# Editing a nanobody against a DUF6036 domain-containing protein

The target is a DUF6036 domain-containing protein from the Bacteroidota/Chlorobiota group.

Target sequence: MLSNEFKEFARLLNDQKVEYLLVGGYAVVLYGYVRYTGDIDFWINPTKKNAAKVVEVLNDFGFGSLDLGVEDFTKEDQIIQLGYPPNRIDIITSVTGLTFSDSYSNRNSFTIEGVAIQTISLEDLKKNKKASGRYKDLDDLENL

Starting nanobody, numbered sequentially along its chain: EVQLVESGGGLVQAGGSLRLSCVASGIDDDFDNAAWYRQPPGNERDWVATILEDAIGYADSVKGRFTVSRDNAKNTLYLQMNSLEPEDTATYYCWDVDNQIWGQGTLVTVSS

Predicted starting complex, target first:
Amino acid sequence: MLSNEFKEFARLLNDQKVEYLLVGGYAVVLYGYVRYTGDIDFWINPTKKNAAKVVEVLNDFGFGSLDLGVEDFTKEDQIIQLGYPPNRIDIITSVTGLTFSDSYSNRNSFTIEGVAIQTISLEDLKKNKKASGRYKDLDDLENL
Amino acid sequence: EVQLVESGGGLVQAGGSLRLSCVASGIDDDFDNAAWYRQPPGNERDWVATILEDAIGYADSVKGRFTVSRDNAKNTLYLQMNSLEPEDTATYYCWDVDNQIWGQGTLVTVSS
Repeated sequence: MLSNEFKEFARLLNDQKVEYLLVGGYAVVLYGYVRYTGDIDFWINPTKKNAAKVVEVLNDFGFGSLDLGVEDFTKEDQIIQLGYPPNRIDIITSVTGLTFSDSYSNRNSFTIEGVAIQTISLEDLKKNKKASGRYKDLDDLENL
Repeated sequence: EVQLVESGGGLVQAGGSLRLSCVASGIDDDFDNAAWYRQPPGNERDWVATILEDAIGYADSVKGRFTVSRDNAKNTLYLQMNSLEPEDTATYYCWDVDNQIWGQGTLVTVSS
């Protein structure tokens, strides 16, 4: 299900002990709703300590030339897009309707091709879809 | 037409075990992606476990106690349920991800 690039990125997040949650379209698929998704969305804890780990992951993954620093990952409402479809990785610092600490405490772990992926709970996924109100999100709610 | 039939539910004492089955009929060869859900009396349907071709996951409340598996030769999905607790009392539903269809459910009652 994951590309080699997505799998390696997730492995690096785990190795550096980054606090993250898989959200968005891939999370919907893991709970049994089939839909097309062209990118992978990681919600990170926007603390200075966690952001420093994210920067290390980006350097190890090969994005060191993008000149991204801790400040890029500590402000809420940021979306950092890496690469292009079908291999785009989105790193986001906030999710509508949720707080990171609460959602992280309720996380589920999936094993995907031998890689553990920390994933938003189904209840929080539904909460985000309701709060966002986009047509795609409301369609997902009807099927979840 | 595709149909899913769950079986194996019943009454069991706390600490006991049950094995649920979900048999798919009318499927050409696509019972690869499936999930188990459950609906406790008077509550919403809750996710229990997912098995996809390359992924598996469990709700935190059942992790370590429940195991999902498949027998492709029989088009059958299984849920092995160990160390059952009264809180596991629910109607258990099989969900075919690819065909987007529910089974009719099998009732599990765990008594103290």

All structures and binding effects here are model predictions, so experiments might show something different.

## CDR2 and CDR1

Q: What does D54T do in the binder's CDR2 loop?

A: It is predicted to improve binding and enters the working design. Asp54 hydrogen bonds to the backbone of target Met1 but sits near the negative charge of target Glu113. Thr54 gives up Met1 while keeping a backbone hydrogen bond and close contact with Glu113, and binder Trp95 settles against target Gly32. Relief of charge repulsion may outweigh the lost bond in this setting.

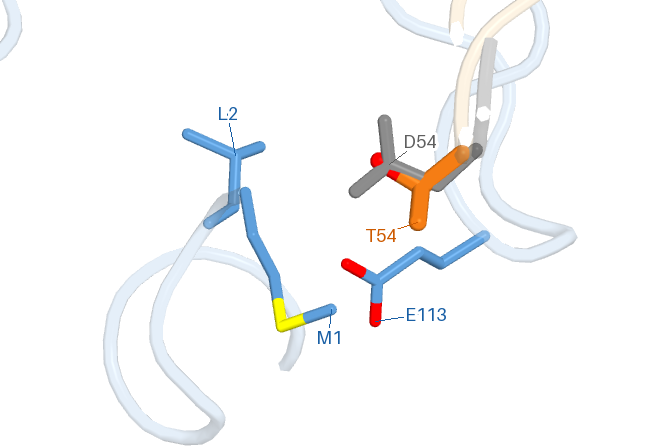
D54T beside target Met1, Leu2 and Glu113, with the old side chain in gray, the new one in orange and target residues in blue. Throughout, dashed lines are the polar contacts of just the one model drawn; the description keeps to bonds found in a majority of the models.

Q: How does G57N, further along CDR2, fare?

A: It scores far below the working design and is dropped. Gly57 only grazes target Ser109 and Phe110, and the Asn57 variant cannot be placed reliably. The position may need glycine's small size or backbone freedom.

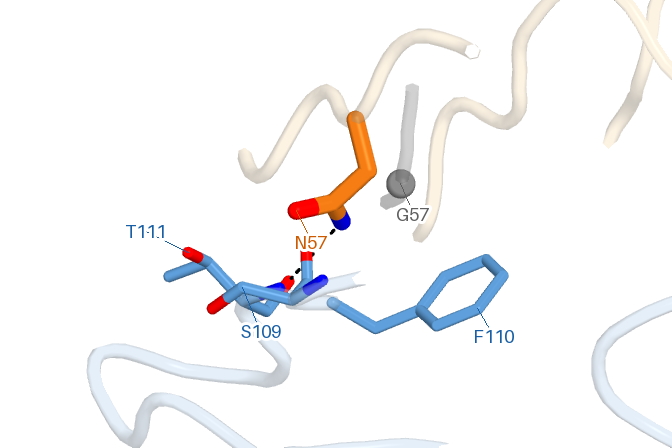
G57N near target Ser109, Phe110 and Thr111.

Q: What about D29F in CDR1?

A: This variant is predicted to bind much more weakly, so Asp29 stays. Neither side chain holds a lasting contact with the target. Binder Trp95 no longer rests against target Gly32, but the contacts leave so large an effect unexplained.

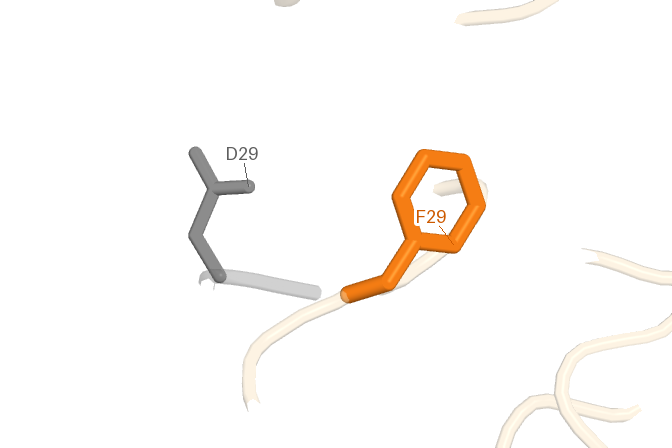
D29F, with no target residue close enough to be drawn.

Q: What happens with the adjacent CDR2 edits T54Y/A55D?

A: The pair is predicted to impair binding severely and is discarded. Thr54 lies against target Glu113 and Ala55 against target Ile112, whereas the variant's placement is uncertain. An aspartate may be unwelcome beside those nonpolar and acidic residues, though the bulky tyrosine could also be responsible.

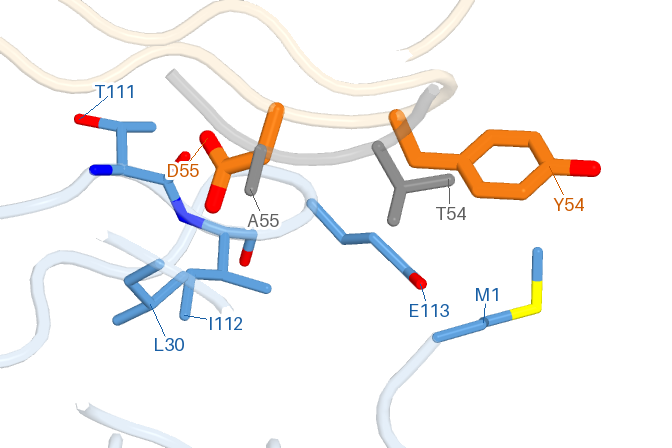
T54Y/A55D laid onto the earlier design's pose, with target Met1, Leu30, Thr111, Ile112 and Glu113.

Q: And T50K/L52D, earlier in CDR2?

A: It scores far below the working design, and neither edit is kept. Both original residues touch target Leu30, and Thr50 hydrogen bonds to its backbone. No dependable arrangement emerges for the variant. Burying charges beside a leucine is probably costly, but the two effects cannot be separated.

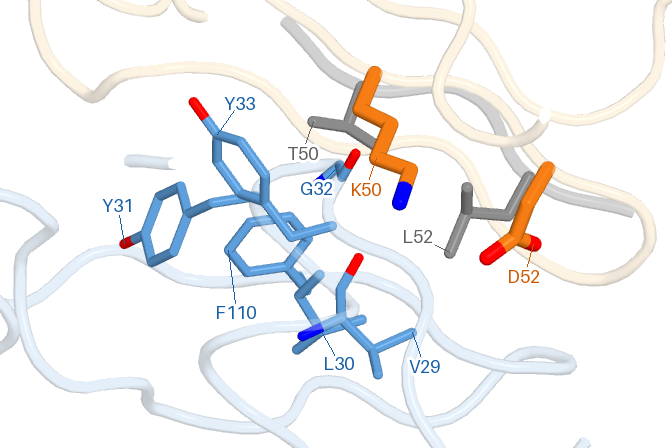
T50K/L52D laid onto the earlier design's pose, with target Val29 through Tyr33 and Phe110.

Q: What does L52I do alone?

A: It is predicted to impair binding greatly, so Leu52 remains. Ile52 reaches target Val29 as well as Leu30, while binder Thr50 meets target Phe110 and binder Glu53 meets target Met1. However, binder Thr54 loses its backbone hydrogen bond with target Glu113. Isoleucine branches nearer the backbone and may shift the loop, at a cost that extra contacts do not repay.

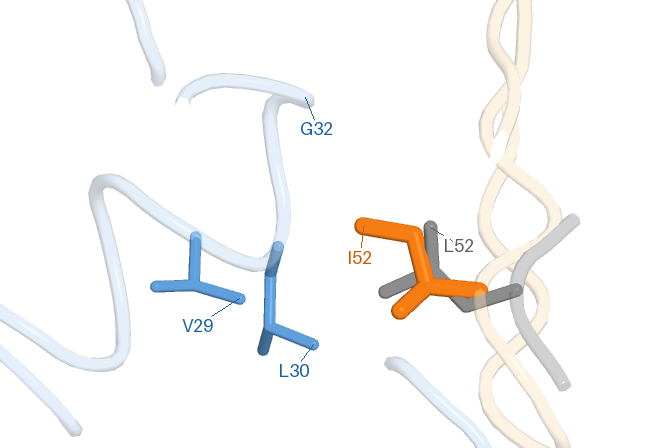
L52I with target Val29, Leu30 and Gly32.

## CDR3 and the target strand around Thr111

Q: What follows from the charge reversal D98R in CDR3?

A: The variant is predicted to bind far more weakly and is set aside. Asp98 only brushes target Val34, and with Arg98 the binder's position is in doubt. That faint contact does not account for the result.

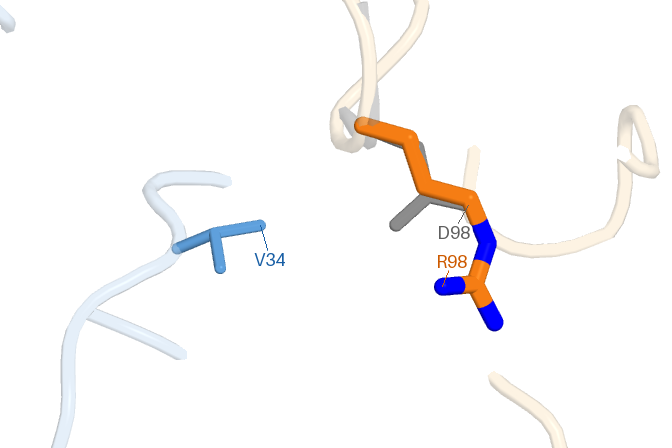
D98R laid onto the earlier design's pose, near target Val34.

Q: How does I56Y in CDR2 compare?

A: It scores above the working design and is carried forward alongside D54T. Ile56 pairs with target Thr111 through a hydrogen bond between their backbones. Tyr56 keeps that bond and also lies against Thr111. Its broad ring probably covers the strand's surface in a way that isoleucine cannot.

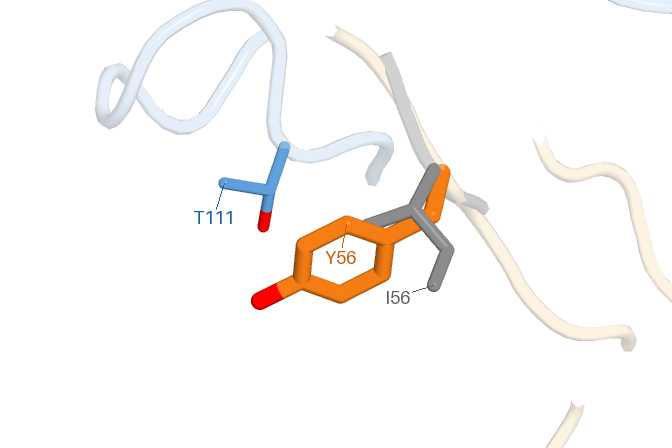
I56Y beside target Thr111.

Q: What is the effect of W95G in CDR3?

A: Much weaker binding is predicted, and Trp95 is retained. The tryptophan rests on target Gly32 and hydrogen bonds to its backbone, while Gly95 makes no persistent contact. A target glycine leaves its backbone accessible, which likely suits a flat ring bearing a hydrogen bond donor. New contact between binder Val97 and target Val34 does not compensate.

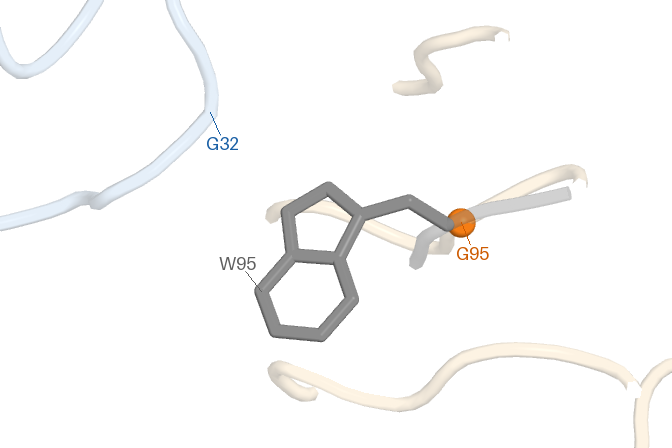
W95G beside target Gly32.

Q: Back in CDR2, what does Y56Q do?

A: It is predicted to impair binding, so Tyr56 stays. Gln56 preserves the backbone bond with target Thr111 but loses the snug fit against it, supporting the idea that the ring contributes something of its own.

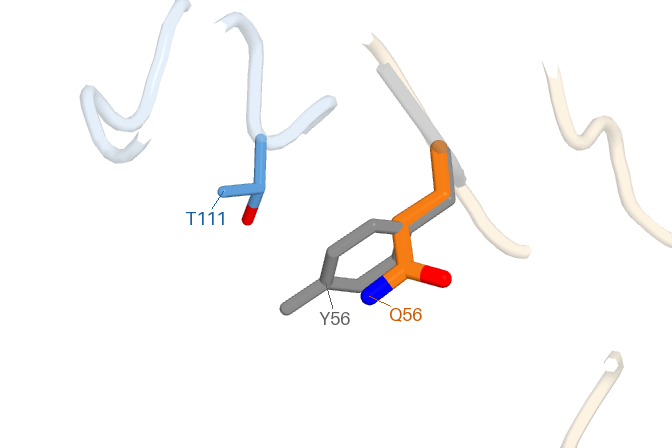
Y56Q beside target Thr111.

Q: And Y56G at the same position?

A: This scores far below the working design and is rejected. Where Tyr56 both bonds to and covers target Thr111, the glycine variant has no trustworthy placement. Removing the side chain may loosen the backbone as well as sacrificing contact.

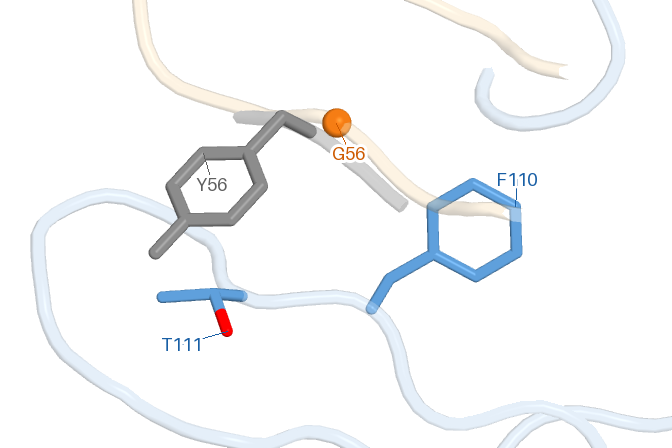
Y56G with target Phe110 and Thr111.

## Along CDR2, with CDR1

Q: How does the CDR2 pair L52I/Y58R fare?

A: It is predicted to bind much more weakly and is not adopted. Leu52 contacts target Leu30 and Tyr58 skims target Asn108, but the variant's contacts are uncertain. L52I fares badly alone in an earlier round, so this says little about Arg58.

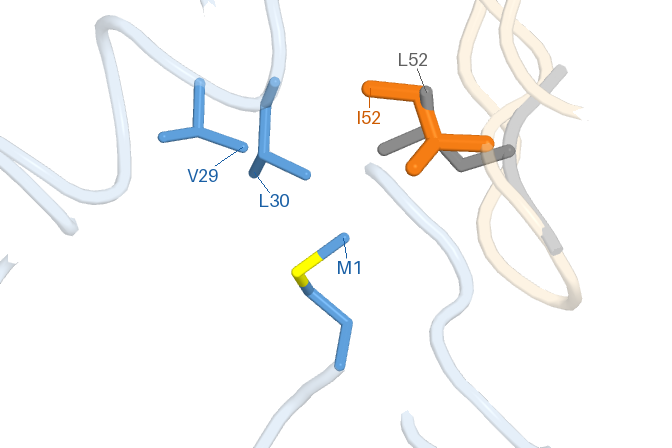
L52I with target Met1, Val29 and Leu30.

Q: What does A59N do at the far end of CDR2?

A: It scores about level with the working design, which keeps Ala59. Either residue makes only glancing contact with target Asn108, suggesting some tolerance at this edge. Binder Leu52 loses its contact with target Leu30 without an evident net penalty.

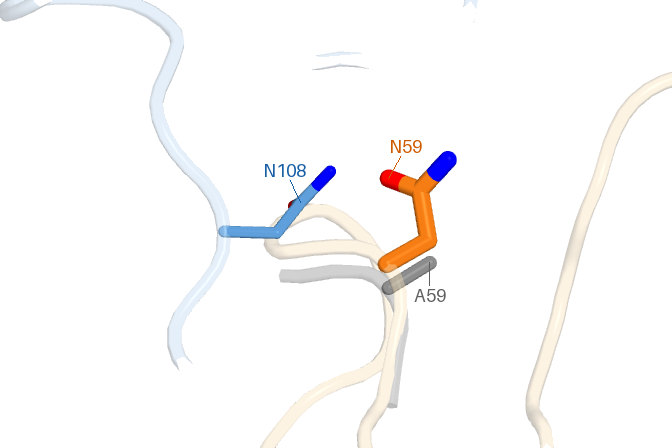
A59N near target Asn108.

Q: What about F31W/Y56I, spanning CDR1 and CDR2?

A: Together they are predicted to impair binding sharply, and both are dropped. Ile56 keeps the backbone bond to target Thr111 but lacks tyrosine's close fit, a likely part of the loss. Neither Phe31 nor Trp31 in the binder steadily engages the target, so contacts cannot explain any share from that edit.

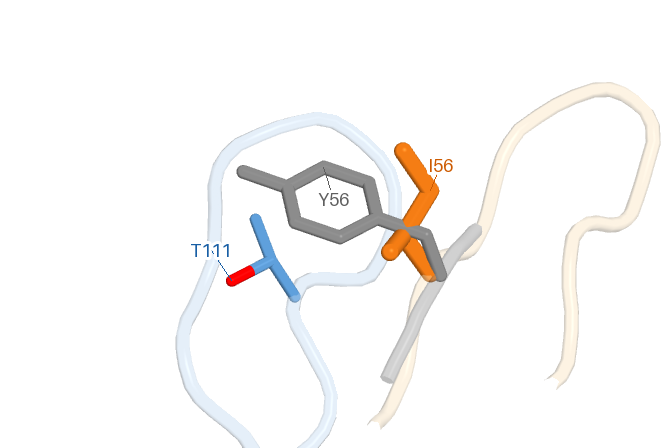
Y56I beside target Thr111.

## CDR2 around target Met1, Val29 and Thr111

Q: What happens with L52Q/T54D?

A: The variant is predicted to bind more tightly and becomes the working design. Gln52 trades leucine's nonpolar contact with target Leu30 for a hydrogen bond to the backbone of target Val29. Asp54 regains the bond to target Met1 and keeps the backbone pairing with target Glu113, although the like charges are close again. Binder Tyr37 and Trp95 now meet target Leu144, and binder Thr50 meets target Phe110.

Glutamine's long, neutral amide plausibly suits an accessible backbone, but neither edit is isolated here. Since this reverses the first round's edit, aspartate's value may depend on its neighbours, or Gln52 may outweigh its cost.

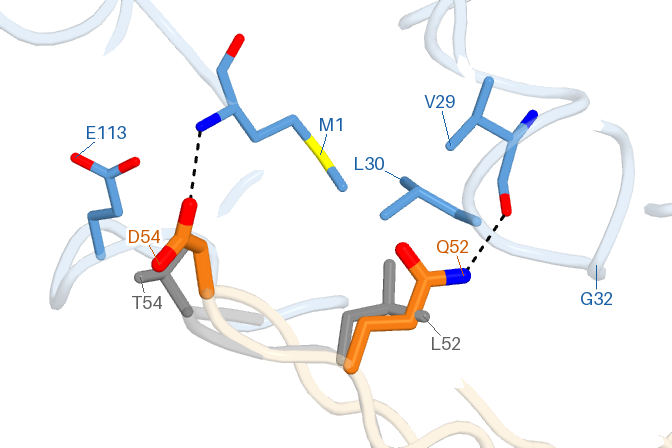
L52Q/T54D with target Met1, Val29, Leu30, Gly32 and Glu113.

Q: What does Y56T do in this setting?

A: It scores far below the working design, so Tyr56 remains. The variant cannot be positioned with confidence. Threonine is probably too short to replace the ring against target Thr111.

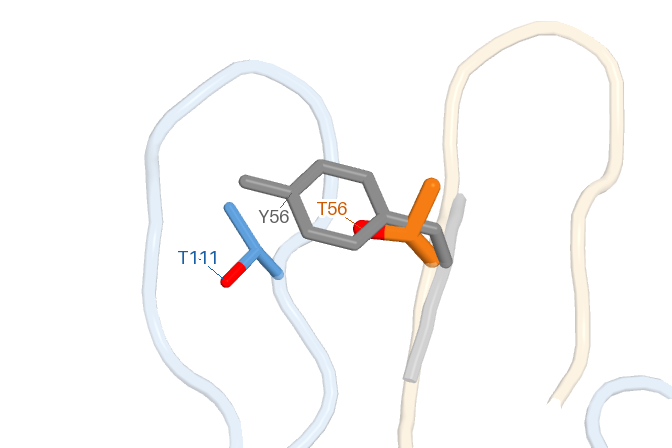
Y56T beside target Thr111.

Q: How does D54L/Y58Q compare?

A: Weaker binding is predicted, and the pair is left behind. Leu54 removes the repulsion with target Glu113 and keeps the backbone pairing, but touches target Met1 without hydrogen bonding to it. Gln58, like Tyr58, scarcely reaches target Asn108 and Ser109. The lost bond may matter here, although Thr54 does well without it earlier, and Y58Q could also be responsible.

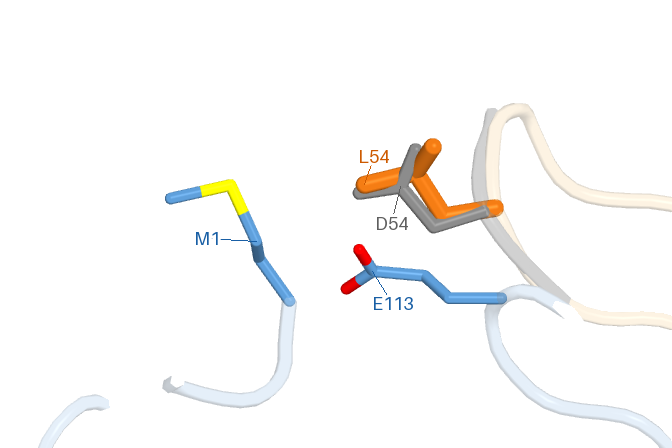
D54L with target Met1 and Glu113.

Q: What comes of A55M/A59G?

A: These edits are predicted to impair binding heavily and are not kept. Met55 adds target Leu30 to alanine's contacts with target Met1 and Ile112, while Gly59 loses a light touch on target Asn108. Binder Thr50, Val97 and Gln100 gain contacts, but binder Tyr37 parts from target Leu122 and Leu144, and binder Trp47 from Asn108. Methionine's bulk or glycine's flexibility may shift the framework away.

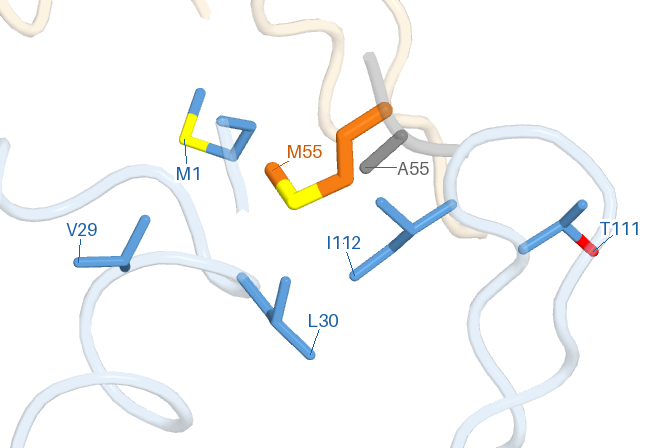
A55M with target Met1, Val29, Leu30, Thr111 and Ile112.

## The whole interface

The best design overall carries L52Q/I56Y, with position 54 back at aspartate. It is predicted to bind far more tightly than the starting nanobody, and its interface is modelled with confidence.

Final sequence: EVQLVESGGGLVQAGGSLRLSCVASGIDDDFDNAAWYRQPPGNERDWVATIQEDAYGYADSVKGRFTVSRDNAKNTLYLQMNSLEPEDTATYYCWDVDNQIWGQGTLVTVSS

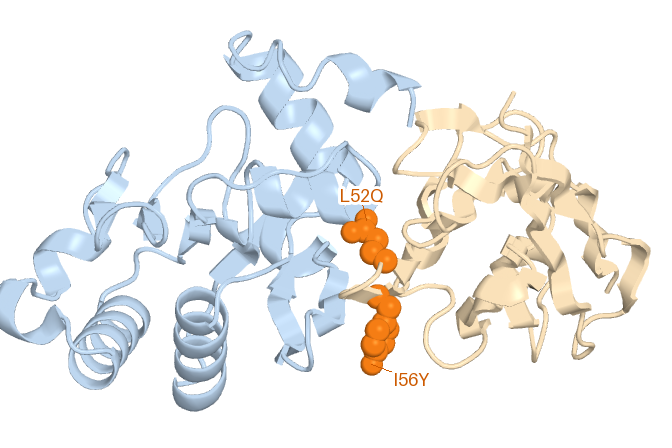
The final complex, with the target in pale blue, the binder in pale orange and side chains that differ from the start as orange spheres.

The predictions favor a binder that hydrogen bonds to the target's backbone. Binder Gln52, Thr50 and Tyr37 reach target Val29, Leu30 and Tyr31 respectively, while binder Trp95 and Gln100 reach target Gly32. Aromatic residues supply much of the surrounding contact: binder Trp47 meets target Tyr31, Asn108 and Phe110, and binder Tyr37, Trp95 and Trp102 gather at target Leu144. Of these rings, only Trp95 is tested by an edit.

In the binder's CDR2, the predictions favor preserving the backbone pairing with target Thr111 and Glu113, with tyrosine at 56, glycine at 57 and glutamine at 52 alongside aspartate at 54. Paired edits also suggest keeping 55 small and avoiding charges at 50 and 52. The predictions disfavor isoleucine at 52, loss of the rings at 56 or 95, and the edits D29F and D98R, a reminder that residues with little or no target contact are not necessarily free to change.